# Reading an Antibody Interface on a Bacterial A/B Barrel Protein

Target D31 is an acidic residue in an exposed loop, with a proline before it and a lysine after it. That loop, P30 to D34, is the heart of the site studied here. The target is a stress-response A/B barrel domain-containing protein from bacteria. Beside the loop lie a strand (Q37, S38, Y39) and a helical patch (L25, P73, A74, V77).

The binder is an antibody Fv with a heavy and a light chain, each numbered sequentially from its first residue. Structures and outcomes alike are computed, not measured, and they may be mistaken.

Target sequence: MITHVVMMKFKPEVCDNDIDELEALLDGLPDKIDEIQSYDFGRDLVGSDRSYNFALVSVFANRDTLKHYQEHPAHQVVVKKLGGMCEHIAVVDYRNAPYRQQDENEPDPLKRNDLFRRP

Starting design: VH: QVQLQQPGTELVNPGASLKMSCKTSGYILANRAMHWVKQTPGQGLEWIGAIKQSLRRISYSQKFKGKATLTTDTSSSTAYMQLSSLTSEDSAVYYCARNYHGAMDYWGQGTSVTVSS VL: QIVLTQSPSSLAVSVGEKVTLSCKSSQSVNLGGSDLNLLAWYQQKSGRSPKLLLHWASTRYSGVPDRFTGSGSGTDFTLTISSVKAEDLAVYYCQQHLRYPYTFGGGTKLEIK

Modelled complex:
Amino acid sequence: MITHVVMMKFKPEVCDNDIDELEALLDGLPDKIDEIQSYDFGRDLVGSDRSYNFALVSVFANRDTLKHYQEHPAHQVVVKKLGGMCEHIAVVDYRNAPYRQQDENEPDPLKRNDLFRRP
Amino acid sequence: QVQLQQPGTELVNPGASLKMSCKTSGYILANRAMHWVKQTPGQGLEWIGAIKQSLRRISYSQKFKGKATLTTDTSSSTAYMQLSSLTSEDSAVYYCARNYHGAMDYWGQGTSVTVSS
Amino acid sequence: QIVLTQSPSSLAVSVGEKVTLSCKSSQSVNLGGSDLNLLAWYQQKSGRSPKLLLHWASTRYSGVPDRFTGSGSGTDFTLTISSVKAEDLAVYYCQQHLRYPYTFGGGTKLEIK
């Protein structure tokens, strides 16, 4: 499985209405592109000097399904809108291990109750 | 192969609630949206809403907000729709249907709901 | 919401005739100026669930005979059956799949003389 991470830094003139339109386009993609297994996005909450403005985290079965997503006409509509909105886009594509063997130095997710007790 | 199985008929009293099932096989329920559609002779096909478990997303047509509740149980590969406060206007055939590029490629056989007067 | 209007409401034709069914939308169902128009067509035989014929206005679903063709863009769409067979007796629905709430046309009933 491949995780596709996109971080977006918007041009100064980008307003909340532009971001609302982007969110509406992104909300519609999972129905239109069956290869999308997971699709999560949102606006930055912190606003530090190092912060970008918006992020998308998505999951695909393999490199071929990621390529199909990237070439899909519905995704190309989003690419065109981002081209008008962004001064910078950063992308990372990484392989999800199908199974990661836990070692002694990594916290067991099941023993970290604070991760599962969020209000 | 892909199948969506629904109960064939439900006879219910006015004011009751009904939870109907859509049991899936031949694909992973969590990975695609499941649509629900109402069919009546006078109003044809009406989209009720959709649920996609992997996205934790549930969407309803405005007409059905407060009337319909969509859930899934991935361990049993079953989607559910609950209809509340039933009236004679809820008498219809209800379909579950799998998302295919925003269209619907596999449909259940439909559950015929009759609300007795 | 996007309203779909189908015409005619019903028609009767003989086996072998060409049939043209219309679906008009109140708003464009074109995806962002692309080549894609997010309109689907369904066939429903009496007592059965709908079957997907076409999506993206003109793309046939797997196993659908090539006598079923779709055309149109924006707001005006057509389903054509090039040579009707007796088994094509059904109601035909269009659906926009551009955005929620998805909406259906009122249907066209095709009868065989």

In the starting model, the heavy chain covers the loop and strand, with R32 forming a salt bridge to target D34. The light chain covers the helical patch and also reaches D31 and K32. Each trial below changes the working design, meaning the best one so far.

## Trial 1: heavy chain, G to R at position 102

Does the G to R mutation at heavy position 102 cost us anything in binding to the target?

Result: Yes, a large loss of binding is predicted, and the working design stays as it was. Heavy G102 sits in the third loop, where its backbone hydrogen-bonds to the backbone of target D31. With arginine the model finds no reliable placement for the binder, so no new contacts can be read. Probably the long side chain crowds a spot where glycine has none, and its attraction to acidic D31 does not make up for that.

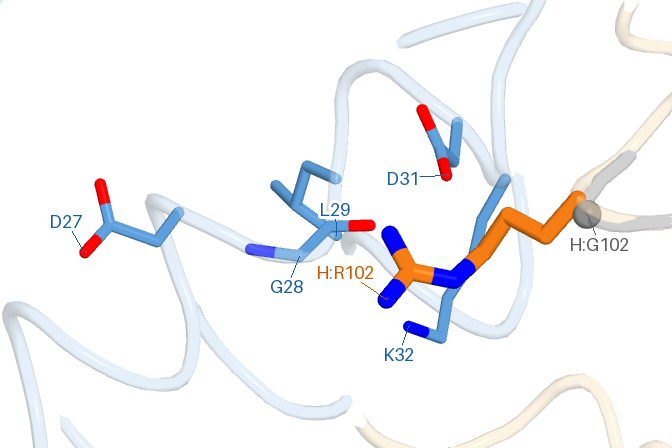
Heavy G102R laid onto the earlier design's pose, with the old side chain in gray, the new one in orange and target residues including D31 and K32 in blue. In every panel, a dashed line is a polar contact in that particular model; only those that persist from model to model count as bonds in the text.

## Trial 2: heavy chain, R to K at position 32; light chain, L to R at 31 and L to F at 36

If you can, please tell me: with these three mutations together, does the binder become less sticky toward the target?

Result: Yes, much less sticky, by prediction, and none of the three is kept. Heavy R32 pairs with target D34, light L31 packs against K32, A74 and V77, and light L36 rests on P73. The variant's pose is too uncertain to show what replaces these contacts. Arginine at light 31 would put a positive charge near target K32, a plausible source of repulsion, but the trial cannot separate the three mutations.

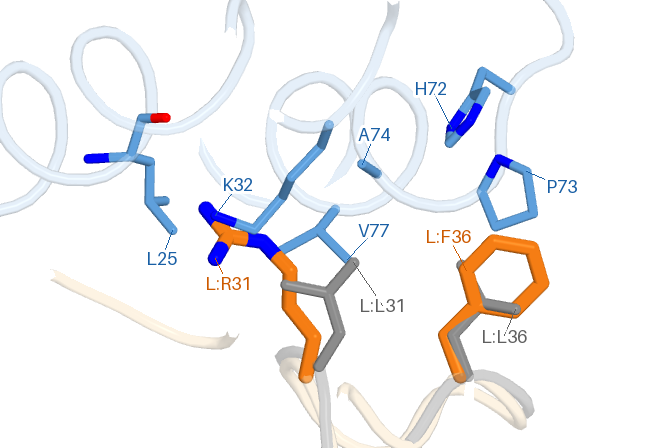
Light L31R and L36F laid onto the earlier design's pose, near target K32, P73, A74 and V77.

## Trial 3: light chain, H to W at position 97

Does the H to W variant at light position 97 lose affinity for the target?

Result: Yes, a large loss of affinity is predicted, so histidine stays. Light H97, in the third loop, only grazes target K32, so little direct contact was at stake. The tryptophan variant has no trustworthy pose. Its bulk may disturb the neighboring contacts, though the model does not show how.

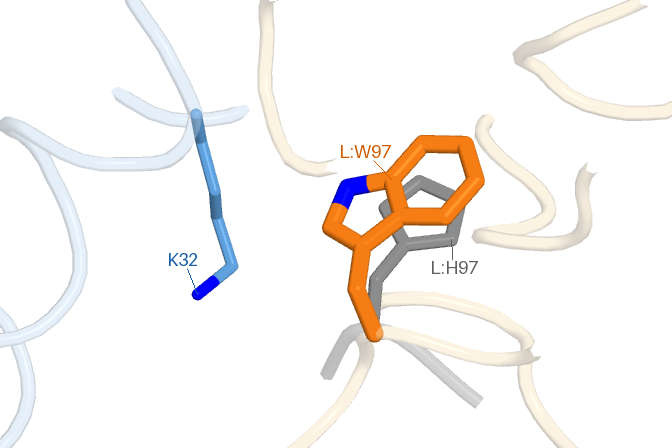
Light H97W beside target K32.

## Trial 4: heavy chain, S to L at position 54, R to S at 57 and N to L at 99

Do these three mutations cost us anything in binding to the target?

Result: Yes, binding is predicted to fall sharply, and the working design is unchanged. Heavy S54 hydrogen-bonds to the backbone of target Q37, R57 lightly touches D27, and N99 both packs on D31 and hydrogen-bonds to its backbone. The new arrangement cannot be modelled with confidence. Leucine cannot replace the side-chain hydrogen bonds of S54 or N99, which may contribute, but no single mutation can be blamed.

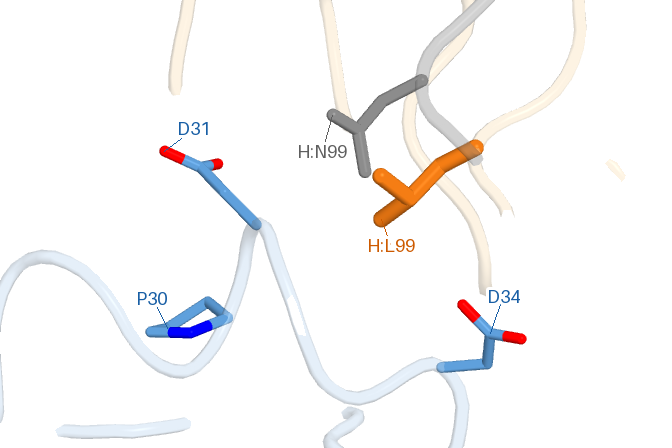
Heavy N99L near target P30, D31 and D34.

## Trial 5: heavy chain, H to E at position 101; light chain, S to M at 34 and L to K at 36

With this trio in place, is the binder any less sticky toward the target?

Result: Yes, far less sticky, according to the prediction, and the trio is dropped. This time the contacts are visible. Heavy E101 keeps the backbone hydrogen bond to target D31 and packs on K32, but lies close to D34, which is also negative. Light M34 gains packing on V77, and light K36 still rests on P73. Repulsion between E101 and D34 is a reasonable suspect, though the three mutations were tested only together.

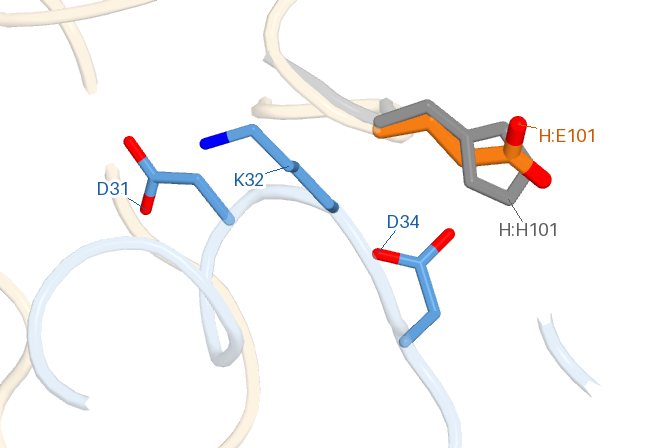
Heavy H101E near target D31, K32 and D34, with the old binder laid onto the new pose.

## Trial 6: light chain, L to M at position 38

Does the L to M variant at light position 38 lose affinity for the target?

Result: No, affinity is predicted to be about the same. With no gain, leucine stays in the working design. Both side chains pack on target K32. Leucine and methionine are similar in size and both hydrophobic, which probably explains the tie.

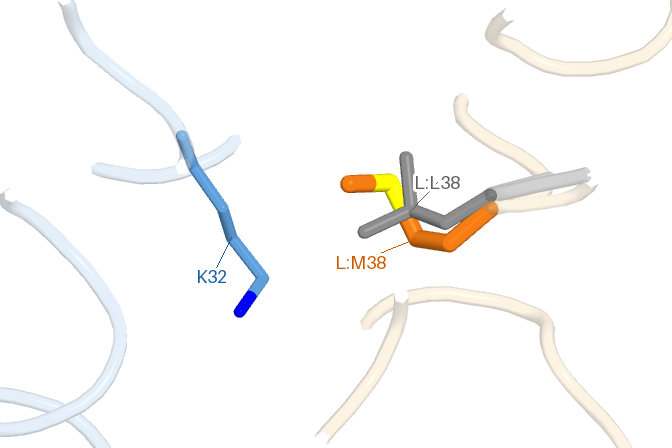
Light L38M against target K32.

## Trial 7: heavy chain, H to Y at position 101

Does the H to Y mutation at heavy position 101 cost us anything in binding to the target?

Result: Yes, a heavy cost in binding is predicted, and histidine remains. Heavy H101 bonds through its backbone to target D31 and through its side chain to the backbone of K32. For tyrosine the model offers no dependable pose. The larger aromatic ring may simply not fit between the loop and the binder.

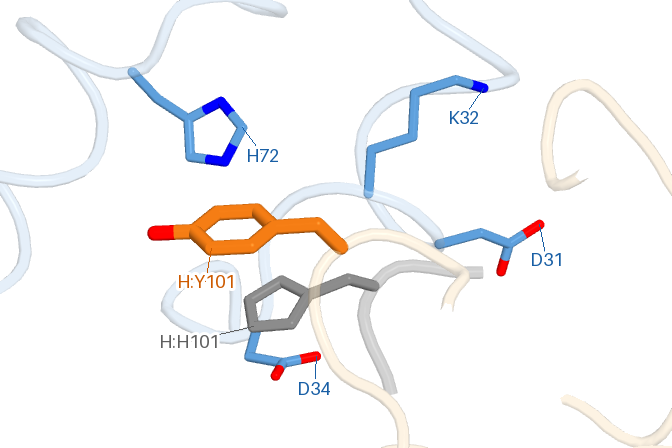
Heavy H101Y near target D31, K32, D34 and H72.

## Trial 8: light chain, G to F at position 32

Would G to F at light position 32 make the binder less sticky toward the target?

Result: Yes, it is predicted to be less sticky, a plain loss rather than a large one, so glycine stays. Both residues only brush target V77, and heavy N31 even gains packing on Q37. The contacts therefore do not explain the loss. Phenylalanine's added bulk may strain the light chain's first loop, but that is a guess.

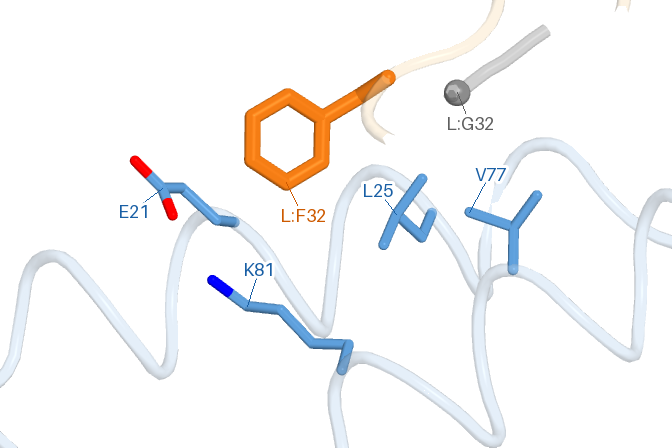
Light G32F near target E21, L25, V77 and K81.

## Trial 9: heavy chain, N to Y at position 99

Does the N to Y variant at heavy position 99 lose affinity for the target?

Result: Yes, a large drop in affinity is predicted, and asparagine is retained. Heavy N99 packs on target D31 and hydrogen-bonds to its backbone. The tyrosine variant yields no pose worth interpreting. Tyrosine can also form hydrogen bonds, so its greater size is the likelier problem.

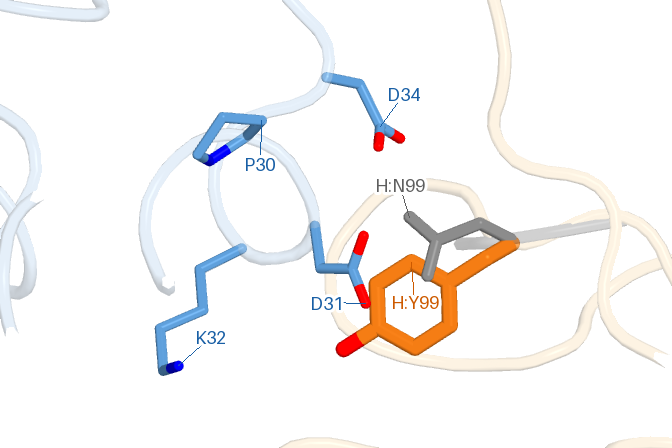
Heavy N99Y laid onto the earlier design's pose, near target P30, D31, K32 and D34.

## Trial 10: heavy chain, L to M at position 55 and H to S at 101; light chain, Y to F at 102

Do these three mutations together cost us anything in binding to the target?

Result: No, a plain gain in binding is predicted, and all three carry forward into the new working design. The contacts are mixed. Heavy M55 keeps packing on target P30 but loses S38 and Y39. Heavy S101 gives up the bonds to D31 and K32, and its backbone now bonds to D34. Light F102 lacks tyrosine's hydrogen bond to D31. Elsewhere, heavy K52 bonds to the backbone of P30, while light L36 and W56 gain packing on A74 and P73; heavy N99 and light Y100 each lose a contact with D31. This tally does not explain the gain, nor does it show which mutation matters.

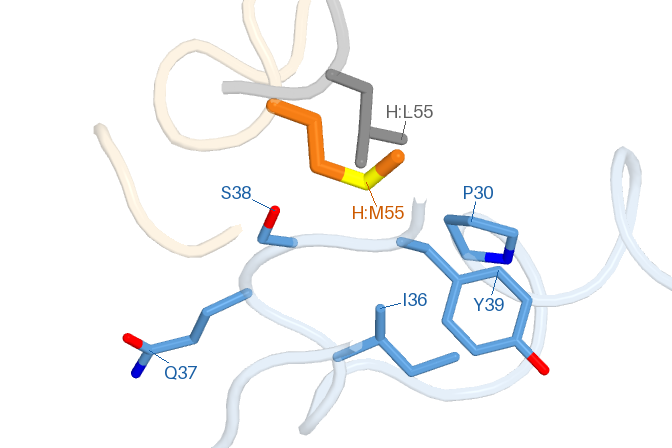
Heavy L55M near target P30, I36, Q37, S38 and Y39.

## Trial 11: heavy chain, A to F at position 33

If you can, please tell me: with A to F at heavy position 33, does the binder become less sticky toward the target?

Result: No, it is predicted to become stickier, a plain improvement, and F33 joins the working design. Alanine made no steady contact here, while phenylalanine packs on target P30 and D31. Heavy M55 also gains packing on Q37, although K52 and S54 lose hydrogen bonds to the backbones of P30 and Q37. The likely reason is that the aromatic ring fills space alanine left empty.

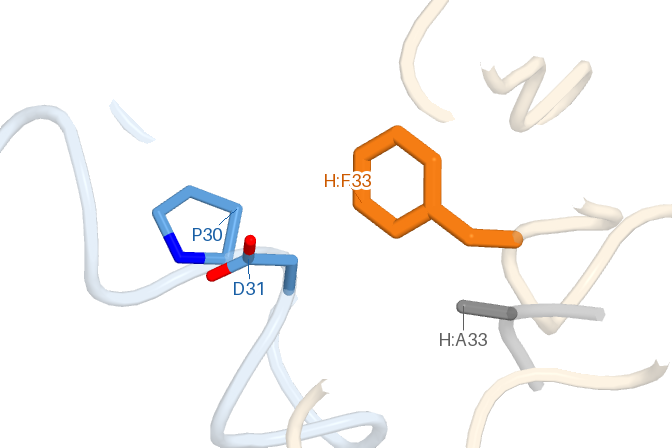
Heavy A33F near target P30 and D31.

## Trial 12: heavy chain, M to L at position 55; light chain, L to M at 38 and H to N at 97

Does the variant with these three mutations lose affinity for the target?

Result: No, affinity is predicted to hold at about the same level, so the working design keeps its own residues. Heavy L55 still packs on target P30, Q37 and S38 but loses I36 and Y39. Light M38 packs on K32 as leucine did, and the backbone of light N97 bonds to K32. The swaps at 55 and 38 exchange similar hydrophobic side chains, which fits the small effect.

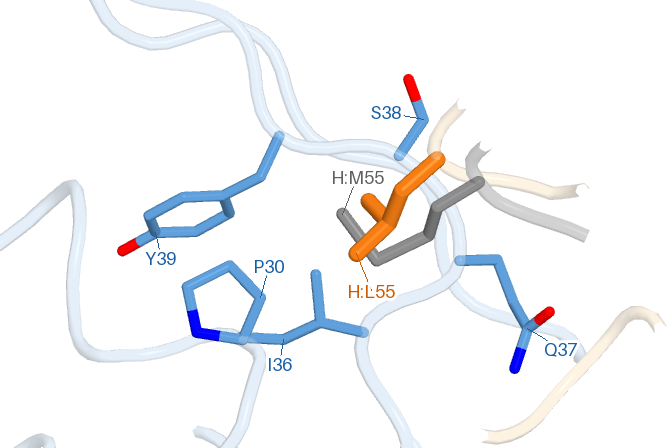
Heavy M55L near target P30, I36, Q37, S38 and Y39.

## Trial 13: heavy chain, F to M at position 33; light chain, G to V at 32 and S to R at 34

Do these three mutations cost us anything in binding to the target?

Result: Yes, a large loss of binding is predicted, and none is adopted. Heavy M33 loses the packing on target P30 and D31 that F33 had. Light V32 makes no steady contact, while light R34 still packs on V77. Heavy M55 and light L36 also lose packing, on Q37 and A74. Losing the aromatic ring at heavy 33 may contribute, but the trial does not isolate it.

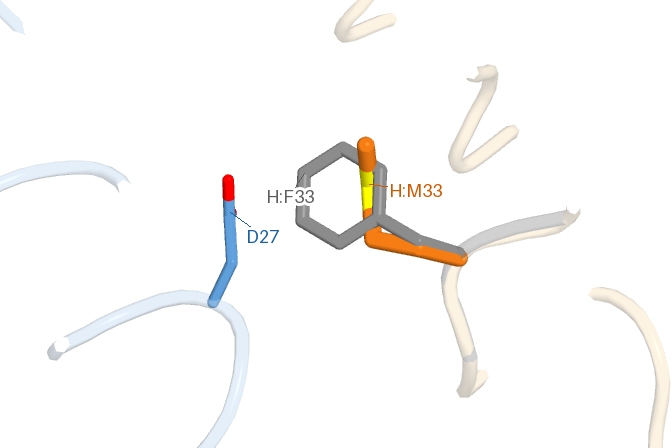
Heavy F33M near target D27, with the old binder laid onto the new pose.

## Trial 14: heavy chain, S to I at position 54

With S to I at heavy position 54, does the binder become less sticky toward the target?

Result: No, stickier again by prediction, a plain gain, and I54 enters the working design. Serine hydrogen-bonded to target Q37; isoleucine packs on it instead. Heavy S101 gains a hydrogen bond to the backbone of K32, while R57 loses one to the backbone of D27. Isoleucine's larger hydrophobic surface probably outweighs the lost polar contact.

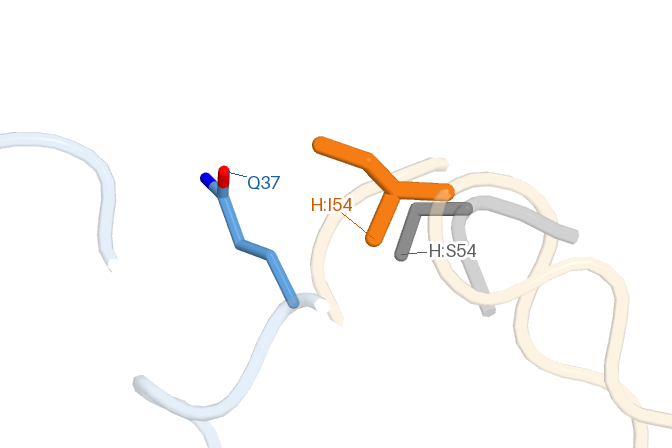
Heavy S54I against target Q37.

## Trial 15: heavy chain, R to Y at position 32 and N to H at 99; light chain, G to V at 32

Does the variant with these three mutations lose affinity for the target?

Result: Yes, a large loss of affinity is predicted, and the working design stands. Heavy R32 holds its salt bridge to target D34, and N99 hydrogen-bonds to D34 and to the backbone of D31. The variant's pose cannot be trusted. Tyrosine lacks arginine's positive charge, so losing the salt bridge is a likely factor, though not a proven one.

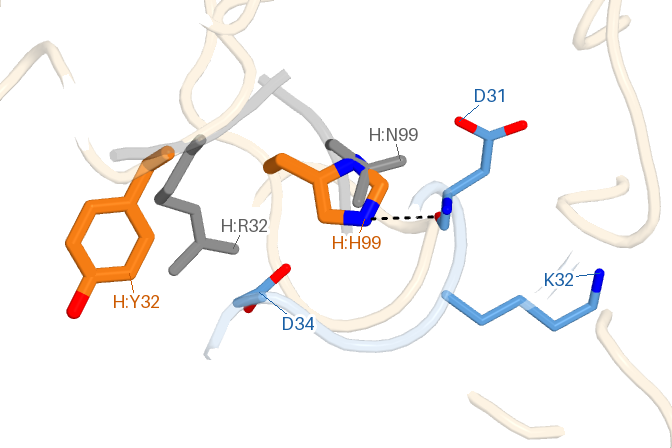
Heavy R32Y and N99H near target D31, K32 and D34.

## The best design overall

The best design is the one reached in trial 14. It differs from the start by F33, I54, M55 and S101 in the heavy chain and F102 in the light chain, and its predicted binding is far better.

Best design: VH: QVQLQQPGTELVNPGASLKMSCKTSGYILANRFMHWVKQTPGQGLEWIGAIKQIMRRISYSQKFKGKATLTTDTSSSTAYMQLSSLTSEDSAVYYCARNYSGAMDYWGQGTSVTVSS VL: QIVLTQSPSSLAVSVGEKVTLSCKSSQSVNLGGSDLNLLAWYQQKSGRSPKLLLHWASTRYSGVPDRFTGSGSGTDFTLTISSVKAEDLAVYYCQQHLRYPFTFGGGTKLEIK

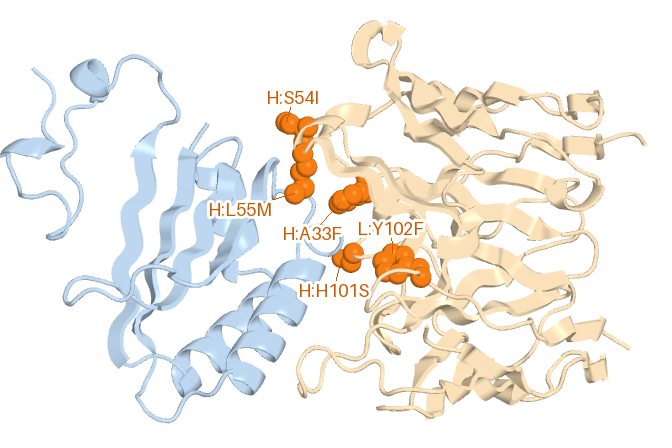
The whole complex, with the target in pale blue, the binder in pale orange and the side chains that differ from the start as orange spheres.

## What this target wants from a binder

Around the acidic loop, the predictions favor a positive charge at heavy 32, facing target D34. Lysine and tyrosine there appeared only in losing groups, so arginine's own share is unproven. At heavy 99 they favor asparagine: tyrosine alone did badly, as did groups containing leucine or histidine. Glycine at heavy 102 looks best left alone. At heavy 101, small, polar serine belongs to the best design, while tyrosine fared badly alone and glutamate did so in a group.

Along P30 and the strand, hydrophobic side chains are favored. Phenylalanine at heavy 33 and isoleucine at heavy 54 each helped alone. Leucine at 54 failed, but only in a group and in an earlier design. At heavy 55, methionine and leucine seem nearly interchangeable.

On the light chain, hydrophobic residues at 31 and 36 suit the helical patch, though their replacements were tested only in groups. Position 38 accepts leucine or methionine. Glycine at 32 is preferable to phenylalanine, and valine there appeared only in losing groups. At 97, avoid tryptophan; asparagine was tolerated within a group.

In short, the predictions favor hydrophobic packing on P30, Q37 and the helical patch, compact residues close to D31, and no added negative charge near D34.